The surface this nanobody covers is made of helices, where leucines, a phenylalanine and a methionine lie among arginines and acidic side chains. It belongs to an HPt domain-containing protein from Tessaracoccus. All structures and outcomes here come from computational predictions of the interface, not from measurements.

The target sequence, which may be one domain of the protein: MSTVPVLDARVLGRLGDDLGDPVLLCTFVDRYADLLQSRIARVEHALAAHDLEDWHDAALSLRTSSAMAGAAALAELVSELQETVEENPLADVAWLCNDKLSSAILELKVLAEETNARLRAFVEGVTERTSRGQSPWSPA

The starting nanobody: EVKLVESGGGLVQPGGSLRLSCAASGSISRILAMGWYRQTPGKQRDLVADIISSGVIYYGDSVKGRFTISRDNTKNTVYLQMNSLKPEDTAVYYCYGIDLFDERYWGQGTQVTVSS

Computed backbone of the complex, before any changes:
């Protein structure tokens, strides 16, 4: 499996510093978490439909939003999927029968559950620390 | 409206170097990810590199170790230093930007040709 963390909270801390607004950061994280499974479904659908333009857009959306959210393991898996698709010819059938693609989609779906759980905990922690007048994203 | 303008393309011999730049201008929306993809006629687009405002960087496998992406957040400008260029790097290079709400912005493209 991936050696990168499921959630890299330092990425979220830097994003929070850039935004200067813990409410906006939490809104972004909650929105990412809400959309995560549908973004994975869009990737799966684009591959199944042989829609290469939507595949490129969906994969870019999923990878970059994951990177912004600190979902490092998920971003890495999308990068690996992108490499797999790039390595295979654009033959109509070859990538539909590719066990690597099917396995990668399943892995993304499973990882998304853990990723969301950690992101929800992060948001809860930010809310609690902010209500006490503490630094929102530096737990240690 | 955000506009992305690429520059720095051209003709270079194998083993040579080029530096691309892409400047975002227009509305004040915050661009959080900027990067490059390339398109060769008749082939799939190839994701080259991108960089998130937090400093997170992605490189496509075919360019790792040869290309370096960097970003000047104060100018909303991204740079791509391309070293050890190969004929396979010949393509139109398009800049892209992605904001906090996943809105996409695309440049018009700049031609890079690697030929002896």
């Amino acid at each position: 499996m991936s050696t990168v963390p499921v959630l890299d909270a330092r990425v979220l801390g830097r994003l929070g510093d850039d935004l200067g607004d813990p409410v906006l950061l939490c809104t972004f994280v909650d929105r990412y978490a809400d959309l995560l499974q549908s973004r994975i479904a869009r990737v799966e659908h684009a591959l199944a439909a042989h829609d290469l333009e939507d595949w490129h857009d969906a994969a870019l959306s999923l990878r970059t939003s994951s990177a912004m959210a600190g979902a490092a393991a998920l971003a890495e898996l999308v990068s690996e999927l992108q490499e797999t698709v790039e390595e295979n010819p654009l033959a109509d059938v070859a990538w539909l029968c590719n066990d690597k693609l099917s396995s990668a989609i399943l892995e993304l779906k499973v990882l998304a559950e853990e990723t969301n759980a950690r992101l929800r905990a992060f948001v809860e922690g930010v809310t609690e620390r902010t209500s006490r007048g503490q630094s929102p994203w530096s737990p240690a | 409206e955000v506009k992305l303008v690429e520059s720095g393309g051209g003709l270079v011999q194998p083993g040579g170097s080029l530096r691309l730049s892409c400047a975002a201008s227009g509305s004040i929306s915050r661009i959080l990810a900027m990067g490059w993809y390339r398109q060769t006629p008749g082939k799939q687009r190839d994701l080259v590199a991108d960089i998130i405002s937090s400093g997170v960087i992605y490189y496509g496998d075919s360019v790792k170790g040869r290309f370096t992406i960097s970003r000047d957040n104060t100018k909303n400008t991204v740079y791509l230093q391309m070293n050890s260029l190969k004929p396979e790097d010949t393509a139109v290079y398009y800049c892209y930007g992605i904001d906090l709400f996943d809105e996409r912005y695309w440049g018009q493209g700049t031609q890079v040709t690697v030929s002896s």

Residues are numbered sequentially along each chain, not by an antibody scheme. Every mutation is in the binder, and each mutant is built on and compared with the best design so far.

What does Phe101Pro/Asp102Glu do in CDR3? Phe101 grazes target Arg31, while Asp102 forms a salt bridge with target Arg39 and a hydrogen bond with target Ser61. The result is a predicted loss. Pro101 makes a backbone hydrogen bond to Arg31, and Glu102 keeps the bridge but drops Ser61. Binder Ile98 and Leu100 lose target Met68 and Phe28 respectively, so a rigid proline or longer acid may be displacing the loop.

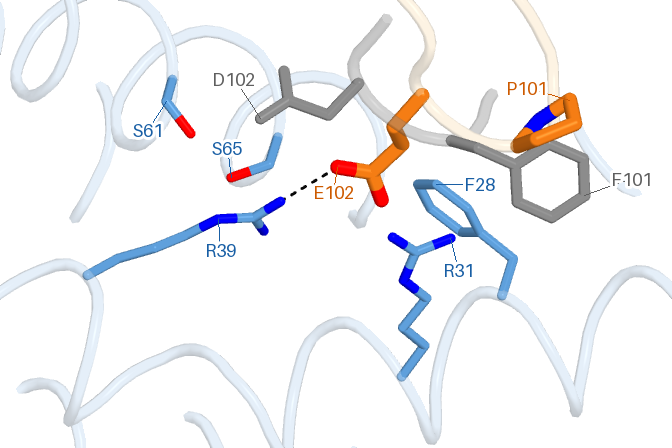
Phe101Pro/Asp102Glu near target Arg31, Arg39 and Ser61, with old side chains gray, new ones orange and target residues blue. The close-ups each come from a single predicted structure, whose polar contacts are dashed; the description keeps to bonds found in a majority of the models.

How does Ser53Lys/Asp102Val fare? Ser53, in CDR2, just brushes target Asp18, and Asp102 pairs with target Arg39 and Ser61. The prediction is essentially unchanged, so the starting design stays. Lys53 forms a salt bridge with Asp18, and Val102 rests against target Arg39, Ser61 and Ser65. The new bridge may offset the lost one.

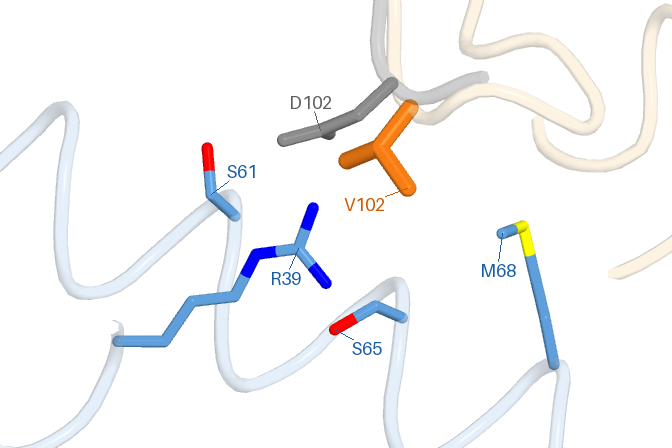
Asp102Val beside target Arg39, Ser61 and Ser65.

What about Val56Pro/Tyr96Arg? Val56, in CDR2, lightly touches target Val11 and Ala67, and Tyr96, in CDR3, lightly touches target Leu60 and Arg63. A large predicted loss follows. Pro56 still grazes Ala67 and Arg96 grazes Leu60, so the contacts explain little. Proline may strain CDR2, or arginine may be unwelcome near the positive Arg63.

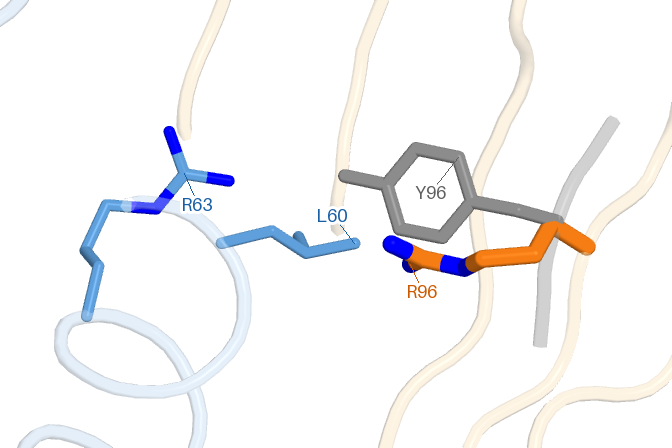
Tyr96Arg near target Leu60 and Arg63.

What happens with Ala33Val/Ser54Val? Ala33, in CDR1, hardly reaches target Met68, and Ser54, in CDR2, only skims target Val11 and Arg14. This mutant brings a predicted gain and becomes the best design so far. Val33 packs against target Thr64 and Met68, although binder Ile98 loses Met68. Val54 packs against target Arg14 and Leu15, with a backbone hydrogen bond to Arg14. The valines probably fill space that the smaller residues leave open, though their shares cannot be separated.

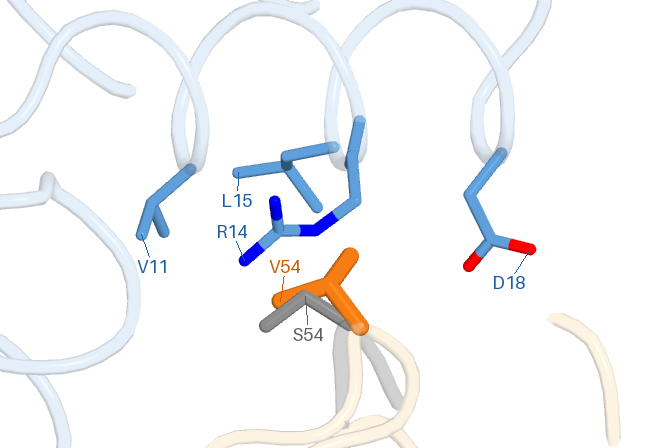
Ser54Val among target Val11, Arg14, Leu15 and Asp18.

With both valines in place, what does Ile52Leu/Tyr58Phe change? In CDR2, Ile52 lies against target Ala67 and Met68, and Tyr58 against target Arg63. There is no real predicted gain or loss, and the mutant is set aside. Both replacements keep those partners, as suits such similar side chains, although a few contacts elsewhere lapse, including binder Val33 with Met68.

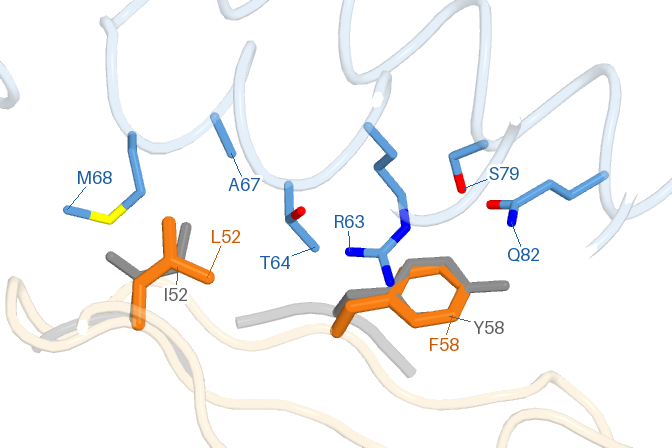
Ile52Leu/Tyr58Phe beside target Arg63, Ala67 and Met68.

How does CDR1 respond to Arg30Leu/Leu32Gln? Arg30 has no stable partner at this stage, and Leu32 rests on target Met68. The pair yields a predicted gain, and both mutations are carried forward. Leu30 grazes target Leu24, while Gln32 lies against target Leu15 as well as Met68. CDR3 also makes new contacts: Leu100 with target Leu19, Phe101 with target Leu24, and Asp102 packing against target Ser61. The benefit may therefore come partly from a better seating of the neighboring loop.

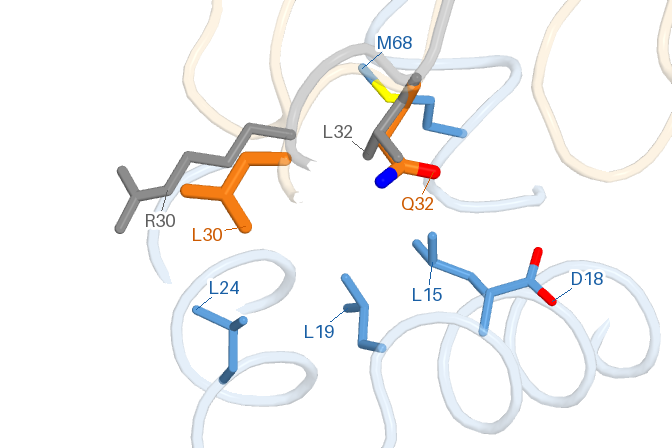
Arg30Leu/Leu32Gln near target Leu15, Leu24 and Met68.

What comes of Leu30Asn/Phe101Asn? Leu30 is at the edge of target Leu24, and Phe101 now spreads over target Leu24, Thr27, Phe28 and Arg31. The prediction holds about level, and neither mutation is kept. Neither asparagine finds a lasting contact. The contacts do not explain this tolerance, but it suggests that the Phe101 ring matters less than its footprint implies.

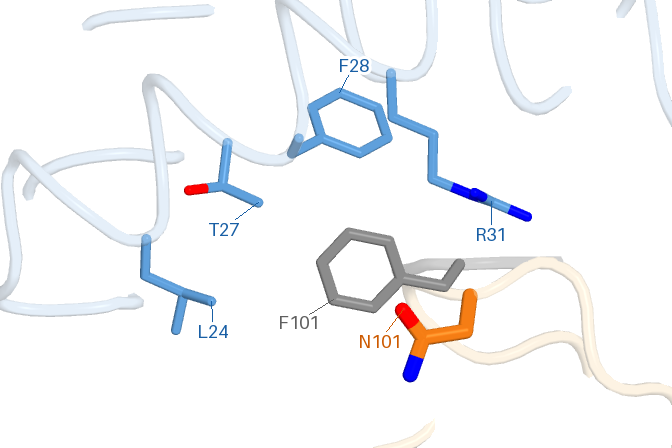
Phe101Asn beside target Leu24, Thr27, Phe28 and Arg31.

Where does Ile31Val/Tyr58Phe lead? Ile31, in CDR1, makes no consistent contact, while Tyr58 lies against target Arg63 and Ser79. Again the prediction scarcely moves, and the best design so far stands. Val31 also lacks a partner, and Phe58 keeps the tyrosine's contacts and adds target Ala67. With Tyr58Phe now in two neutral mutants, the hydroxyl appears dispensable.

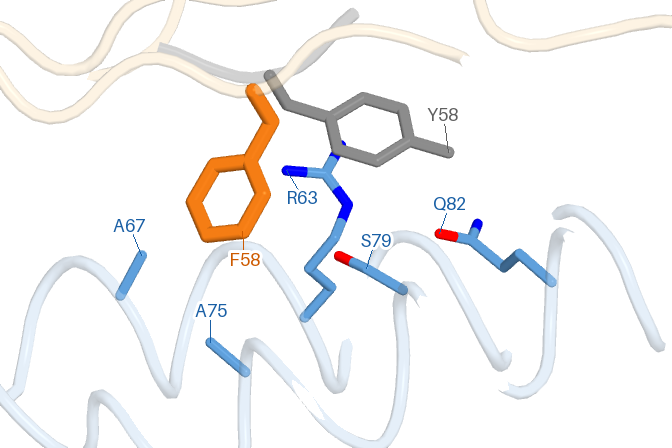
Tyr58Phe near target Arg63, Ala67 and Ser79.

What is the effect of Tyr58Lys/Leu100Gly? Tyr58 covers target Arg63 and Ser79, and Leu100, in CDR3, nestles among target Leu15, Leu19, Leu24 and Phe28. The predicted loss is large. Lys58 forms a salt bridge with target Glu83, but binder Lys64 loses its own bridge to that residue. Gly100 holds no contact. Emptying a hydrophobic patch is a likely cost, and removing the ring at position 58 may add to it.

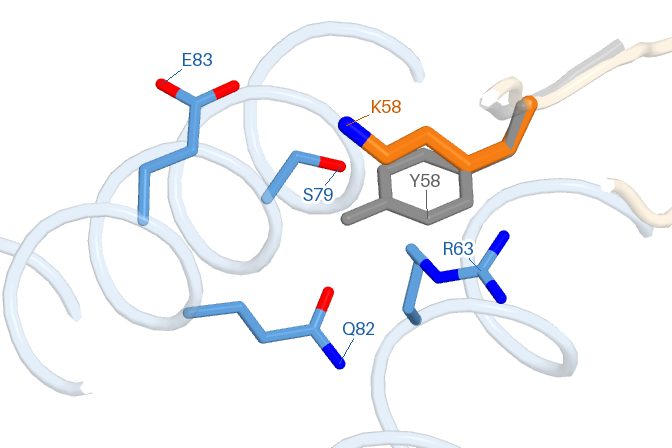
Tyr58Lys near target Arg63, Ser79 and Glu83.

And Tyr96Glu/Leu100Phe? Tyr96 now packs against target Leu60, and Leu100 occupies the hydrophobic patch around target Phe28. This is a large predicted loss, with no reliable binding arrangement from which to read contacts. Phenylalanine may be too bulky for the patch, or glutamate may be poorly suited to lying against a leucine.

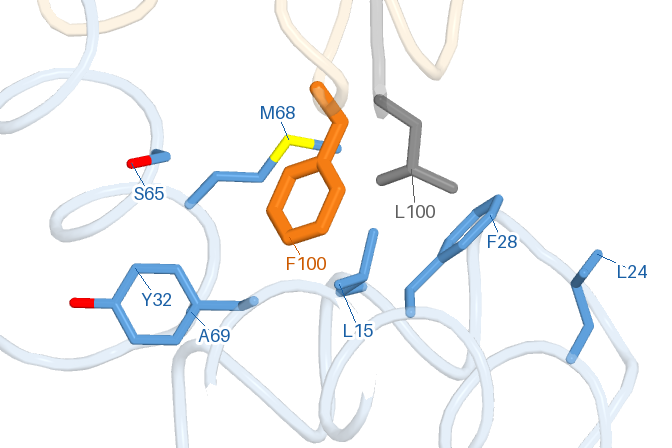
Leu100Phe among target Leu15, Leu24, Phe28 and Met68.

What does the interface make of Asp50Asn/Phe101Ile? Asp50, in CDR2, forms a salt bridge with target Arg63, and Phe101 lies across target Leu24, Thr27, Phe28 and Arg31. The mutant suffers a large predicted loss, and its placement on the target is uncertain. Since position 101 tolerates asparagine, suspicion falls on the missing charge at position 50, although a branched isoleucine could bring problems of its own.

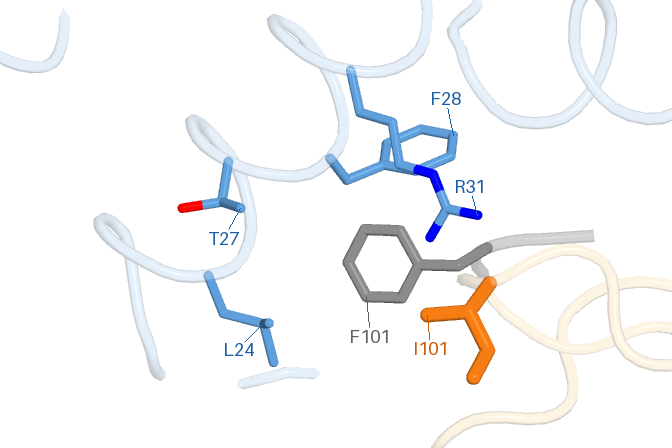
Phe101Ile beside target Leu24, Thr27, Phe28 and Arg31.

How does Val54Asp/Leu100Arg turn out? Val54 rests on target Arg14 and Leu15, and Leu100 sits in the target's leucine-rich patch. The outcome is a large predicted loss. Asp54 gains a salt bridge with Arg14 but gives up Leu15, while Arg100 retains only target Leu19. Binder Gln32 and Phe101 also lose target Leu15 and Leu24 respectively. An ion pair apparently cannot repay so much lost nonpolar packing.

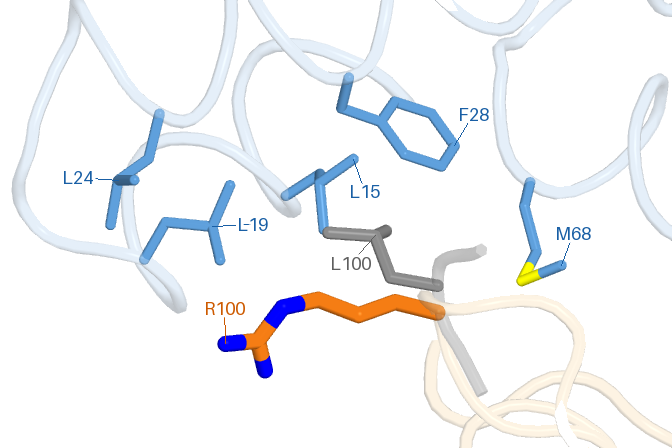
Leu100Arg among target Leu15, Leu19, Leu24 and Phe28.

What follows from Asp50Ser/Arg104Leu? Asp50 pairs with target Arg63. Arg104, in CDR3, forms a salt bridge with target Asp57, hydrogen bonds to that residue's backbone and to target Ser61, and lies along target Leu60. A large predicted loss results, and no dependable model of the complex emerges. Neither replacement can form a salt bridge, which is a plausible cause, though the blame cannot be divided.

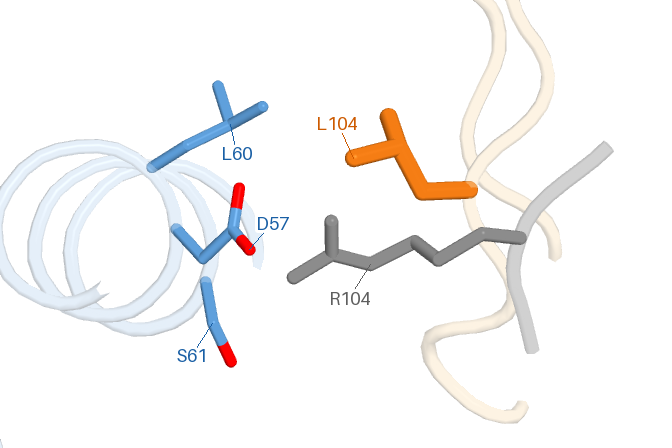
Arg104Leu near target Asp57, Leu60 and Ser61.

What does Tyr96Leu/Ile98Asn do? Both CDR3 residues pack against target Leu60, and Ile98 also meets target Thr64. Here there is a predicted loss. Leu96 only brushes Leu60, and Asn98 exchanges its packing for a hydrogen bond to Thr64. New hydrogen bonds also join binder Gln32 to target Asp18 and binder Tyr37 to target Arg63. These seem not to compensate for weaker cover over Leu60 and for lost contacts at binder Gln44 and Tyr58.

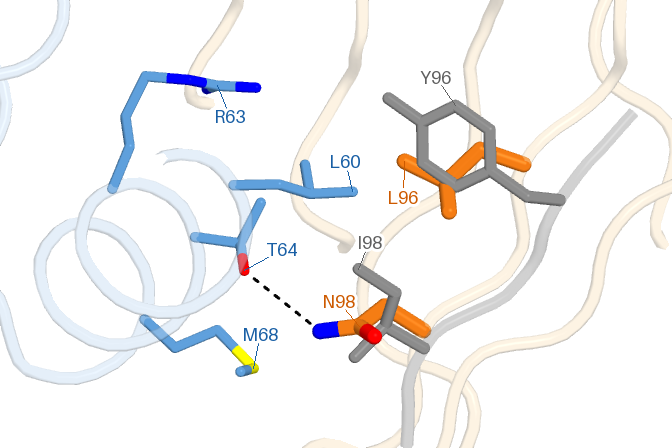
Tyr96Leu/Ile98Asn beside target Leu60, Arg63 and Thr64.

How about Asp50Gln/Asp99Leu? Asp50 is bridged to target Arg63, while Asp99, in CDR3, only skims target Met68. The mutant shows a large predicted loss. Gln50 still reaches Arg63, but through a neutral hydrogen bond, and Leu99 gets no better hold on Met68. Asparagine, serine and glutamine at position 50 all accompany large losses, suggesting that the negative charge matters, although none is tested alone.

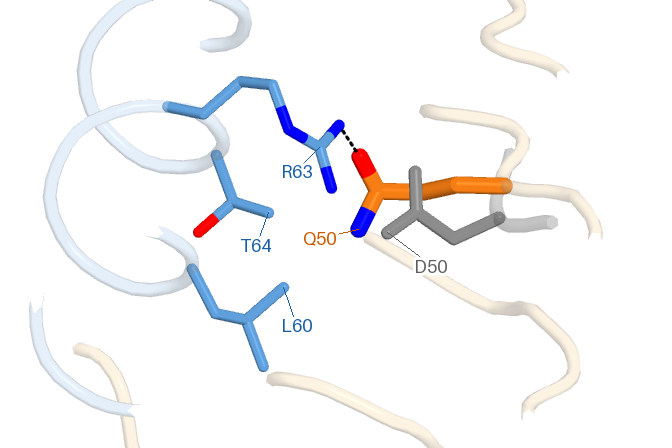
Asp50Gln near target Leu60, Arg63 and Thr64.

What changes with Ile52Trp/Arg104His? Ile52 sits against target Ala67 and Met68, and Arg104 engages target Asp57, Leu60 and Ser61. The predicted loss is a large one. Trp52 keeps its partners and adds target Thr64, while His104 keeps Leu60 and Ser61 but loses Asp57. Histidine is shorter and mostly uncharged, so the missing salt bridge is a likely cause, though the bulk of tryptophan may contribute.

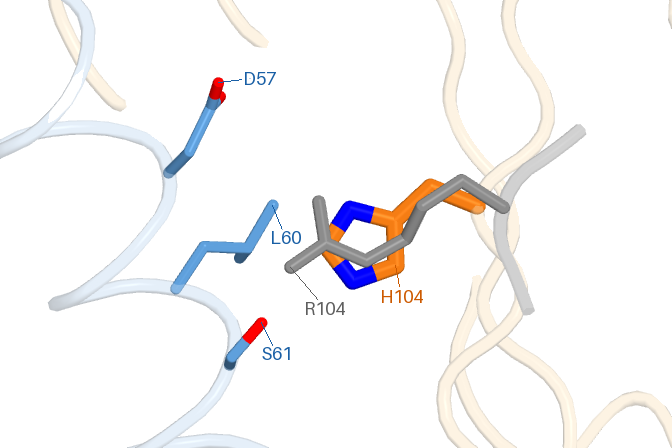
Arg104His beside target Asp57, Leu60 and Ser61.

What does Val33Asn/Arg104Glu bring? Val33 packs against target Thr64 and Met68, and Arg104 pairs with target Asp57 while touching Leu60 and Ser61 on the same helix. It brings a large predicted loss. Asn33 merely grazes Thr64, and Glu104 has no stable contact, probably because Asp57 repels it. Binder Arg45 takes up a salt bridge with Asp57, evidently without making up the difference.

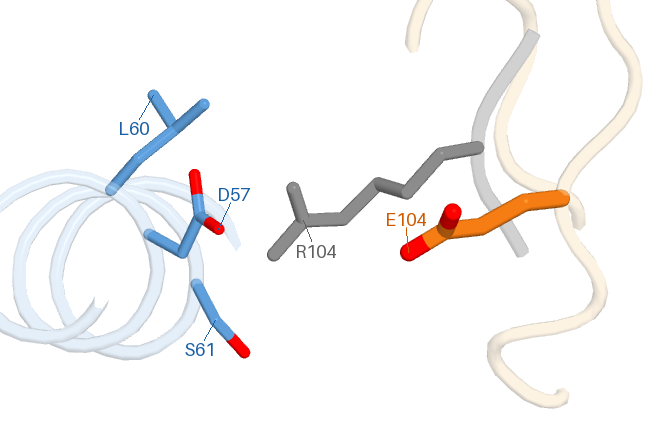
Arg104Glu near target Asp57, Leu60 and Ser61.

The best design overall is therefore Arg30Leu/Leu32Gln/Ala33Val/Ser54Val, a large predicted gain over the start, with a confidently modelled interface.

Its sequence: EVKLVESGGGLVQPGGSLRLSCAASGSISLIQVMGWYRQTPGKQRDLVADIISVGVIYYGDSVKGRFTISRDNTKNTVYLQMNSLKPEDTAVYYCYGIDLFDERYWGQGTQVTVSS

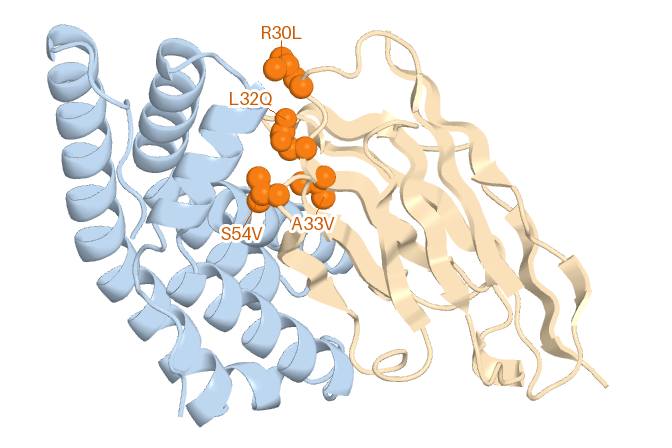
The whole final complex, with the target pale blue, the binder pale orange and the side chains that differ from the start as orange spheres.

For this target, the predictions favor well-fitted nonpolar packing supported by complementary charges, with the caution that every mutation is tested as part of a pair. They favor binder Leu100 in the patch formed by target Leu15, Leu19, Leu24 and Phe28, and binder Tyr96 and Ile98 over target Leu60. Valines suit binder positions 33 and 54, against target Met68 and Leu15 respectively, and Gln32 reaches both. Position 52 accepts isoleucine or leucine, and position 58 tyrosine or phenylalanine. The charges to keep are binder Asp50 facing target Arg63 and binder Arg104 facing target Asp57.

Binder positions 30, 31, 101 and 102 appear more forgiving, though not of every substitution. The predictions argue against neutralizing Asp50, neutralizing or reversing Arg104, placing a charge at position 96, or making position 100 tiny, aromatic or charged. They also discourage giving up snug packing at positions 33, 54 and 98 for a polar side chain, even one that adds a hydrogen bond or salt bridge.